# Nanobody substitutions at the surface of a RusA superfamily protein

The target was a crossover junction endodeoxyribonuclease of the RusA superfamily, from Mycobacteriales: MTSHIVTTPWTKPPLSLNDRHHWRAKAHITADIRHTTAVLAKHSRVPTGAAHATVTLHYRPRDNRRRDADNLLATAKACFDGLIDHGLVTDDTPDLMTKAMPVIHPAVRGAAGELWLEITTTEGAQA

The starting binder was a nanobody (VHH) of 122 residues: EVQLVESGGGLVQPGGSLRLSCAASGFPFEVFSMSWVRQAPGKGLEWVADISALRGIPYYVDSVKGRFTISRDNAKKSLYLQMNSLRAEDTAVYYCARVARAFTGRGKIDHRGQGTLVTVSS

Predicted structure:
Amino acid sequence: MTSHIVTTPWTKPPLSLNDRHHWRAKAHITADIRHTTAVLAKHSRVPTGAAHATVTLHYRPRDNRRRDADNLLATAKACFDGLIDHGLVTDDTPDLMTKAMPVIHPAVRGAAGELWLEITTTEGAQA
Amino acid sequence: EVQLVESGGGLVQPGGSLRLSCAASGFPFEVFSMSWVRQAPGKGLEWVADISALRGIPYYVDSVKGRFTISRDNAKKSLYLQMNSLRAEDTAVYYCARVARAFTGRGKIDHRGQGTLVTVSS
Repeated sequence: MTSHIVTTPWTKPPLSLNDRHHWRAKAHITADIRHTTAVLAKHSRVPTGAAHATVTLHYRPRDNRRRDADNLLATAKACFDGLIDHGLVTDDTPDLMTKAMPVIHPAVRGAAGELWLEITTTEGAQA
Repeated sequence: EVQLVESGGGLVQPGGSLRLSCAASGFPFEVFSMSWVRQAPGKGLEWVADISALRGIPYYVDSVKGRFTISRDNAKKSLYLQMNSLRAEDTAVYYCARVARAFTGRGKIDHRGQGTLVTVSS
């Protein structure tokens, strides 16, 4: 069992949704998250073909104002699709990939927000 | 490691033009927003222009709008600033900077280069 961290370039979730975004704008943002995650996974040497992976989106906001974890689900889904595009697992099924509920962390005074992915893999069959 | 190396600065007369370049390495350039910032003698850092990750959407401070053009070449991992109609007040050290941000706003600089000096003088 091996853990990998992928630091993203975002200080808050890119899909923050109660604004009346046209569906076309939301589709572009979703695609950008997905592509960015695949690129970052490759640069971070996230494994491919894992026997099983657990993936979790983490968010540490800039302040401790109340936040709804449901607002992270769209960003998390796009990230996880990017990990699948990278080839983390060979198929998007519960047997191969566990998509954990996103985690919101306490803020750190004076620090910008951050998002990262935690990826825990079980050794895959020989490639 | 993240490296940003600026070039193209120099001495130019008012009304002249310069093109700044920035060579980036050590990170996946295409998925980061990039910025040019400048510091005039005796002054603090001033933001000049941003360009978004992936789609390359530019944004400028009002004082340079219409005169400066930011661009990027993701295949060459390079950032550019074309500066036209230069004025004495554009004299500064110009820095290439990597930006952390949310999609809806201007972010925070997390790395910058050593800078390149632009002097606009008669």

The site had two main parts: a helical stretch of the target from His28 to His43, mixing hydrophobic and polar side chains, and a loop from Pro9 to Pro14. The nanobody met them with its binding loops, CDR1, CDR2 and CDR3. Numbering is sequential along each chain and follows no antibody scheme.

All structures and outcomes here were computed rather than measured, so real binding may differ. Each round altered the baseline, meaning the best design up to that point.

## 1. p.Pro28Lys

Lysine replaced the binder's Pro28, a CDR1 residue that rested against target His43. The variant's predicted engagement with the target faded, and proline stayed. No reliable pose emerged to show new contacts. Proline restricts the backbone, so a flexible lysine may have loosened the loop.

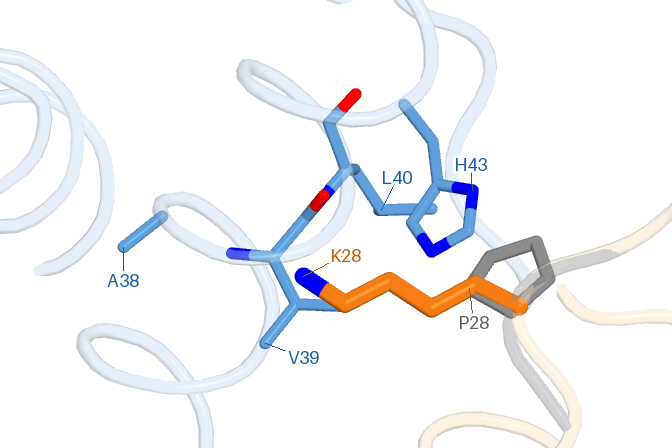
The p.Pro28Lys variant is laid onto the baseline pose, with the old side chain gray, the new one orange, and target residues including Val39, Leu40 and His43 blue. Dashes in these pictures mark polar contacts in a single prediction; some don't hold up in repeat predictions, and the text doesn't count them.

## 2. p.Phe103Tyr

This substitution added a hydroxyl to Phe103 in CDR3, whose ring lay among target Trp10, Pro14, Ile29, Asp32 and Ile33. In the predictions, it appeared to compromise binding, and it was dropped. The variant could not be placed with confidence, leaving the hydroxyl's surroundings and the cause of the loss unclear.

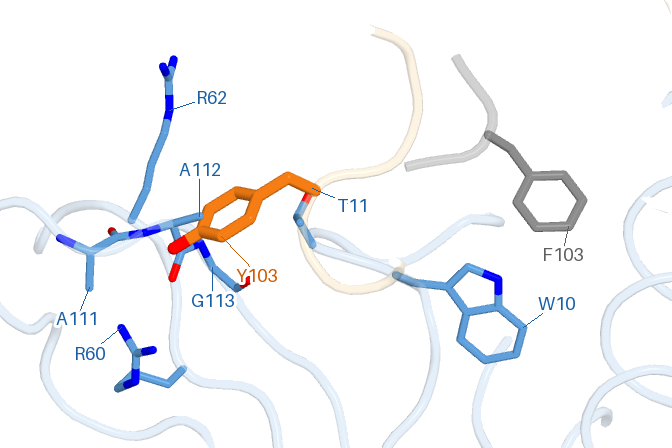
The p.Phe103Tyr variant is overlaid on the baseline pose, with target Trp10, Thr11, Arg60, Arg62 and Ala112 drawn.

## 3. p.Arg55Gly

Glycine removed the side chain of Arg55 in CDR2. That arginine had formed a salt bridge with target Asp32, leaned on His28 and hydrogen-bonded to the His28 backbone. Modelled affinity came out behind the baseline's. The new pose was uncertain, but losing the charge pair was a plausible cost.

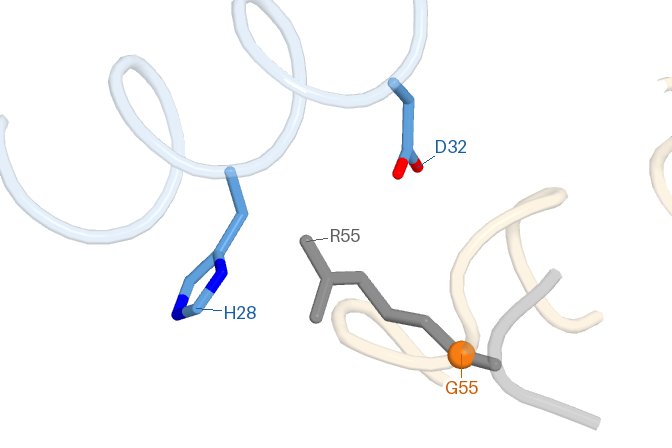
The p.Arg55Gly substitution is shown beside target His28 and Asp32.

## 4. p.Ala102Trp

Ala102 in CDR3, which touched target Lys12, became tryptophan. Compared with the baseline, the variant's computed binding was judged worse. Its contacts could not be established, though the indole may have needed more room than was available beside the target loop.

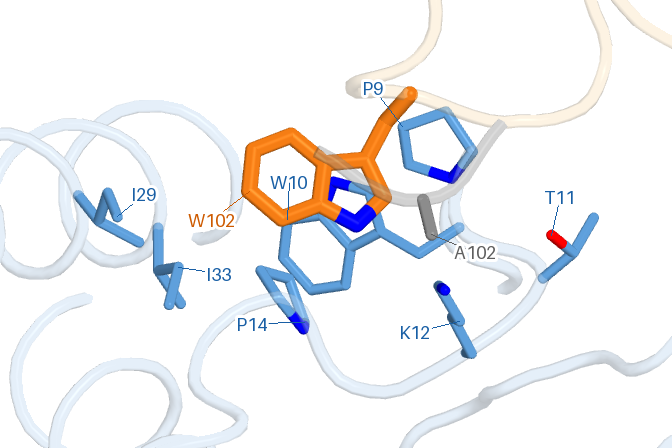
The p.Ala102Trp variant is superimposed on the baseline pose near target Trp10, Thr11, Lys12 and Pro14.

## 5. p.Pro28Ser

Serine took the place of binder Pro28, next to target His43. Predicted engagement weakened, and no dependable pose resulted. Since both a small residue and a long one had fallen short here, proline's ring probably mattered, through either its stiffness or its fit against the histidine.

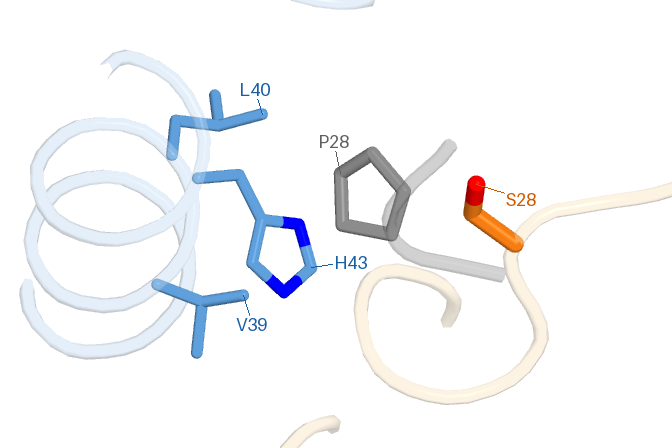
The p.Pro28Ser substitution is shown with target Val39, Leu40 and His43.

## 6. p.Phe103Val

Valine replaced binder Phe103, which bridged the target's loop at Trp10 and Pro14 and its helix around Ile29. The change appeared to reduce modelled binding, so phenylalanine remained. The binding geometry was unresolved, but a short, branched side chain would probably struggle to span both surfaces.

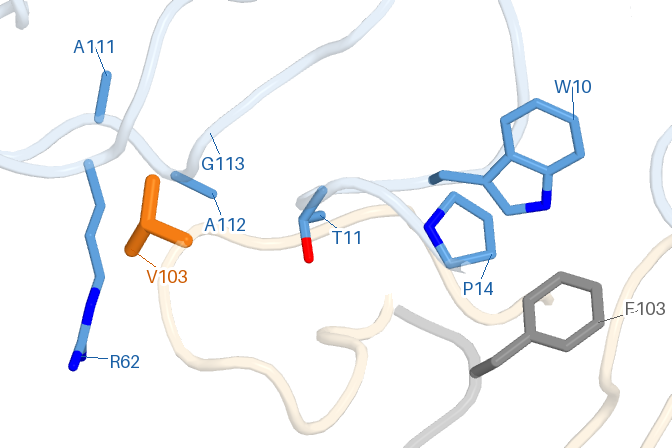
The p.Phe103Val variant is laid onto the baseline pose, with target Trp10, Thr11, Pro14 and Arg62 drawn.

## 7. p.Arg55Thr/p.Thr104Glu

Binder Arg55, the partner of target His28 and Asp32, became threonine, while Thr104 in CDR3, which had no consistent target contact, became glutamate. The pair trailed the baseline in predicted affinity and gave no trustworthy pose. Making the binder more negative may have been unhelpful near Asp32, although the effects of the two substitutions could not be separated.

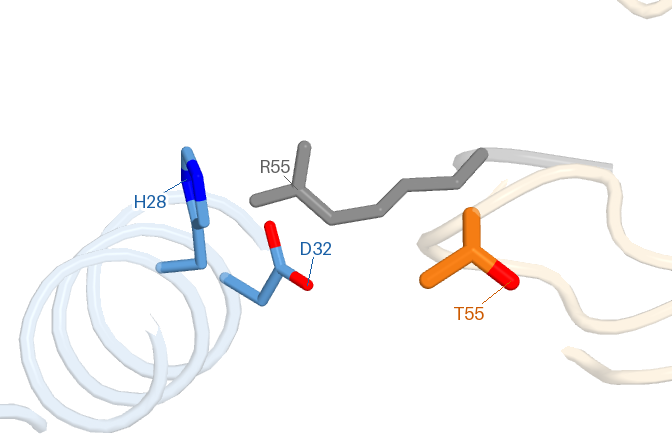
The p.Arg55Thr substitution is shown with target His28 and Asp32, with the variant overlaid on the baseline pose.

## 8. p.Arg55Leu

Leucine put a hydrophobic side chain where binder Arg55 had met target His28 and Asp32. Computed binding was judged worse, leaving the starting design as the baseline. The leucine's placement was uncertain. Every replacement tried here lacked a positive charge, which suggested that the salt bridge was worth preserving.

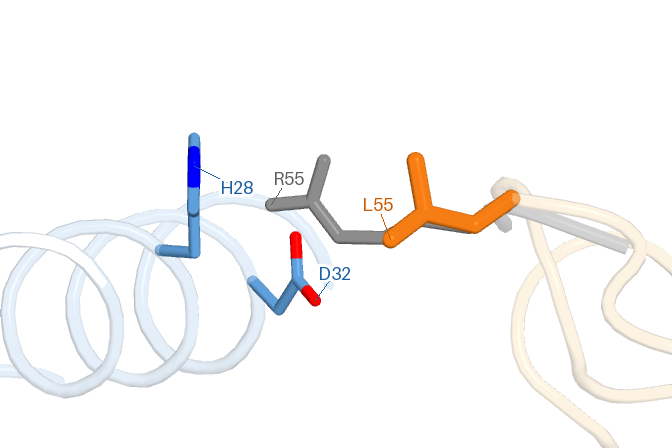
The p.Arg55Leu variant is superimposed on the baseline pose beside target His28 and Asp32.

## 9. p.Phe32Tyr/p.Lys108His

Phe32 in CDR1, which sat against target Pro9, became tyrosine. Lys108 in CDR3, which only grazed target Gly110 and Ala112, became histidine. Predicted engagement intensified greatly, and this variant became the baseline.

Tyr32 kept the Pro9 contact, and His108 settled against Ala112. Aromatic rings pair well with proline, and a compact imidazole may have fitted beside alanine better than a mobile lysine did. These modest contact changes did not fully explain so large a gain, and neither substitution could be credited alone.

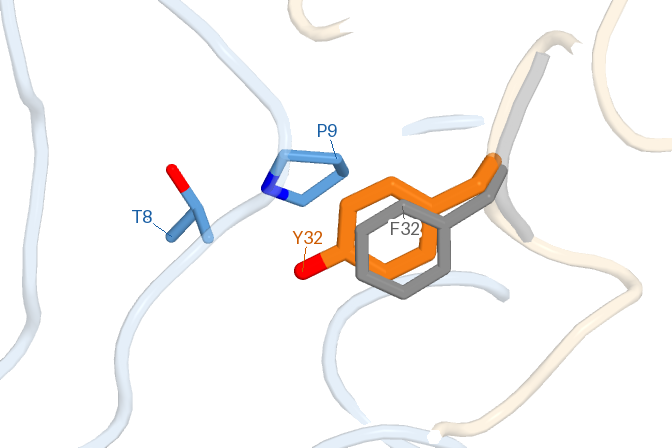
The p.Phe32Tyr substitution is shown beside target Thr8 and Pro9.

## 10. p.Val31Met

Methionine replaced Val31 in CDR1, which nestled against Thr36, Val39 and Leu40 on the target helix. In the predictions, this appeared to compromise binding severely, and valine was retained. No convincing pose was found. Methionine is also hydrophobic, so the likelier problem was its longer, unbranched shape.

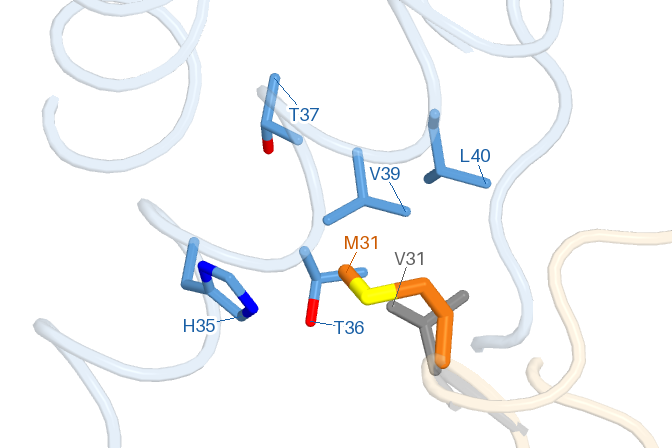
The p.Val31Met variant is laid onto the baseline pose near target Thr36, Val39 and Leu40.

## 11. p.Leu54Tyr

Leu54 in CDR2, lying against target Asp32 and His35, became tyrosine. Modelled affinity came out far behind the baseline's. The new contacts were undetermined, but a long, rigid ring may have crowded the helix where leucine had fitted.

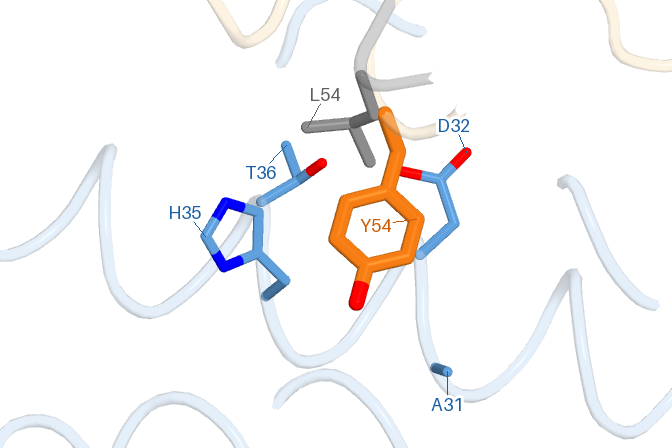
The p.Leu54Tyr substitution is shown with target Ala31, Asp32, His35 and Thr36.

## 12. p.Tyr32Val

Valine replaced the binder's Tyr32, the ring resting on target Pro9. Computed binding was judged far worse than the baseline's, and the variant lacked a reliable pose. Phenylalanine and tyrosine had both reached Pro9, so the loss probably reflected a need for a broad aromatic face here.

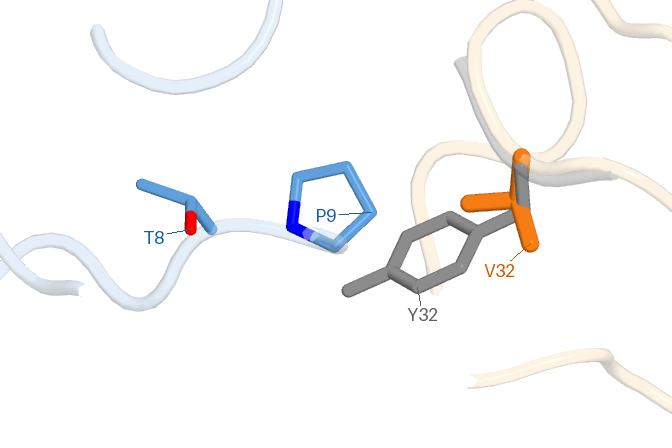
The p.Tyr32Val variant is overlaid on the baseline pose beside target Thr8 and Pro9.

## 13. p.Arg101Lys

Arg101 in CDR3, whose backbone hydrogen-bonded to the backbone of target Pro9, became lysine. Predicted engagement remained about steady, and the baseline kept arginine. Lys101 made the same bond. A main-chain contact would be expected to tolerate an exchange between two long, positive side chains.

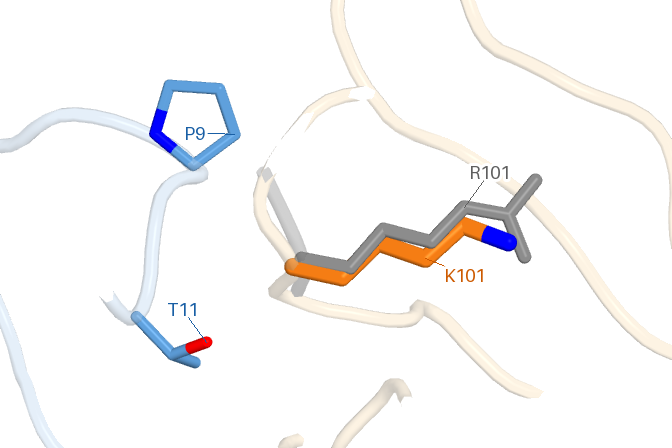
The p.Arg101Lys substitution is shown with target Pro9 and Thr11.

## 14. p.Phe103Tyr

Tyrosine again replaced binder Phe103, now in a baseline carrying Tyr32 and His108. The phenylalanine still touched target Trp10, Pro14, Ile29, Asp32 and Ile33. This time the substitution appeared to boost modelled binding, and it was carried forward.

Tyr103 lay against Ile29 and Asp32 and hydrogen-bonded to Asp32, exchanging some hydrophobic contact for a polar one. The backbones of binder Arg101 and Ala102 also gained hydrogen bonds to target Thr11. The contrast with round 2 showed that context mattered: Tyr32 and His108 together may have steadied the interface enough for the hydroxyl to find a partner.

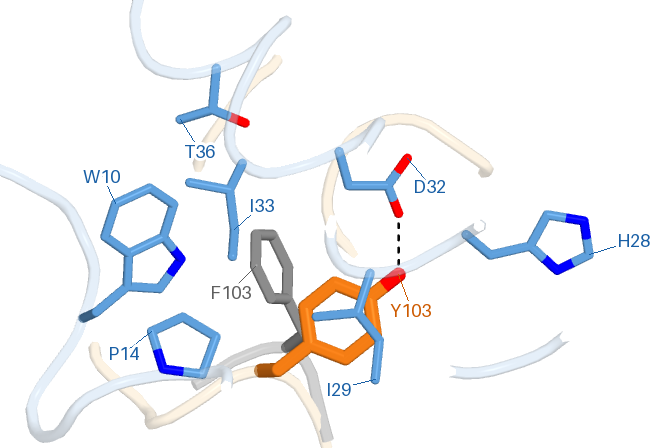
The p.Phe103Tyr substitution is shown among target Trp10, Pro14, Ile29, Asp32 and Ile33.

## 15. p.Ala100Trp

Tryptophan replaced Ala100 in CDR3, which only brushed target Pro9 and Thr11. Predicted affinity fell behind the baseline's, and alanine stayed. Trp100 reached target Thr7, Pro9 and Glu114, so the added contact did not explain the loss. Perhaps the ring covered polar groups without satisfying them, or strained CDR3.

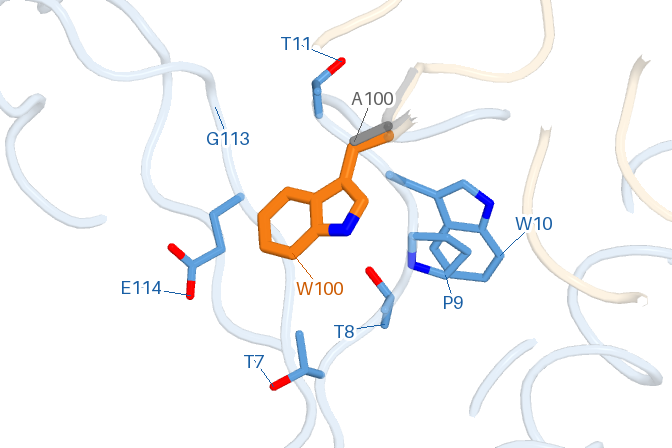
The p.Ala100Trp substitution is shown with target Thr7, Pro9, Thr11 and Glu114.

## 16. p.Val31Trp

Binder Val31, seated against target Thr36, Val39 and Leu40, became tryptophan. Computed binding was judged far worse, and the variant could not be positioned reliably. Together with the methionine result, this suggested that the helical patch left little room for anything larger than valine.

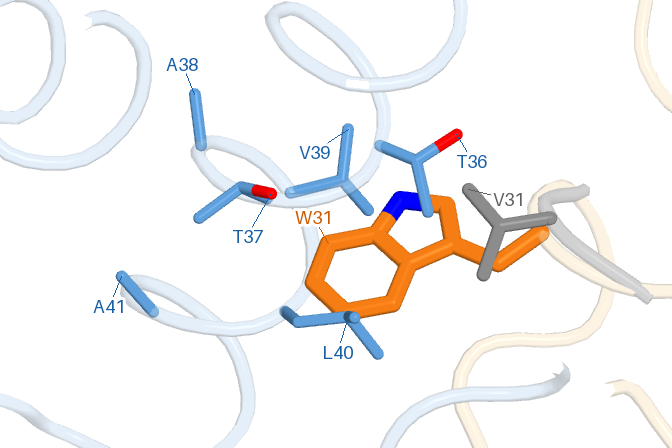
The p.Val31Trp variant is superimposed on the baseline pose near target Thr36, Val39 and Leu40.

## 17. p.Ala100Lys

Lysine replaced binder Ala100, with its glancing contacts to target Pro9 and Thr11. Predicted engagement strengthened, and the substitution was kept. Lys100 ran alongside Pro9 and hydrogen-bonded to the backbone of target Thr8. Unlike tryptophan, its slender, flexible chain could probably follow the loop while bringing a donor to the backbone carbonyl.

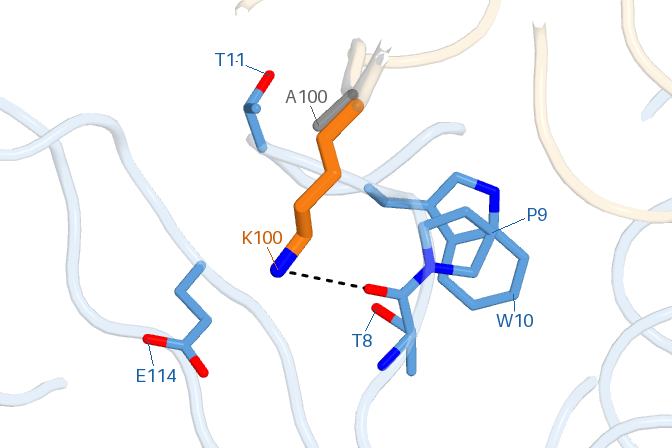
The p.Ala100Lys substitution is shown with target Thr8, Pro9, Thr11 and Glu114.

## The resulting design

The best design overall carried p.Phe32Tyr/p.Ala100Lys/p.Phe103Tyr/p.Lys108His: EVQLVESGGGLVQPGGSLRLSCAASGFPFEVYSMSWVRQAPGKGLEWVADISALRGIPYYVDSVKGRFTISRDNAKKSLYLQMNSLRAEDTAVYYCARVKRAYTGRGHIDHRGQGTLVTVSS

Its predicted binding was far better than the starting design's, and its interface was modelled with confidence.

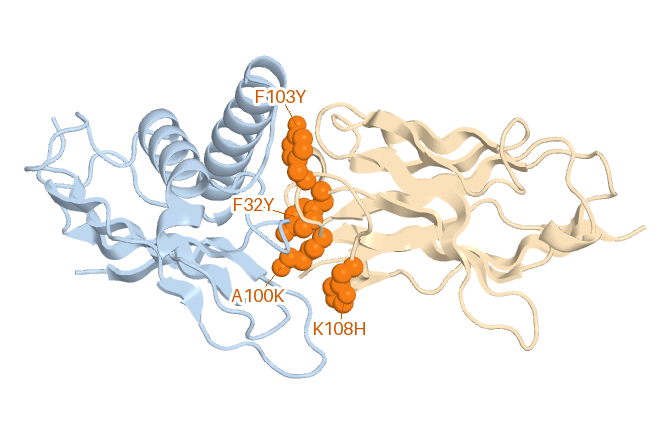
The whole final complex is shown with the target pale blue, the binder pale orange, and side chains that differ from the start as orange spheres.

## What this target wants from a binder

Along the target helix, the predictions favored keeping the binder's compact nonpolar residues: Pro28 against His43, Val31 against Thr36, Val39 and Leu40, and Leu54 against Asp32 and His35. Target Asp32 was best served by a salt bridge from binder Arg55 and a hydrogen bond from Tyr103, although tyrosine surpassed phenylalanine only once Tyr32 and His108 were present.

Along the target loops, they favored an aromatic ring at binder position 32 against Pro9, and a flexible donor, Lys100, reaching the Thr8 backbone. Binder residues 101 and 102 supplied main-chain hydrogen bonds, with arginine and lysine about equal at 101. His108, beside target Ala112, was supported only as part of a pair with Tyr32.

The predictions argued most strongly against enlarging binder Val31 or Leu54 and against removing the ring at 32. They also disfavored replacing Pro28, losing the charge at 55, shrinking 103 to valine, and placing tryptophan at 100 or 102.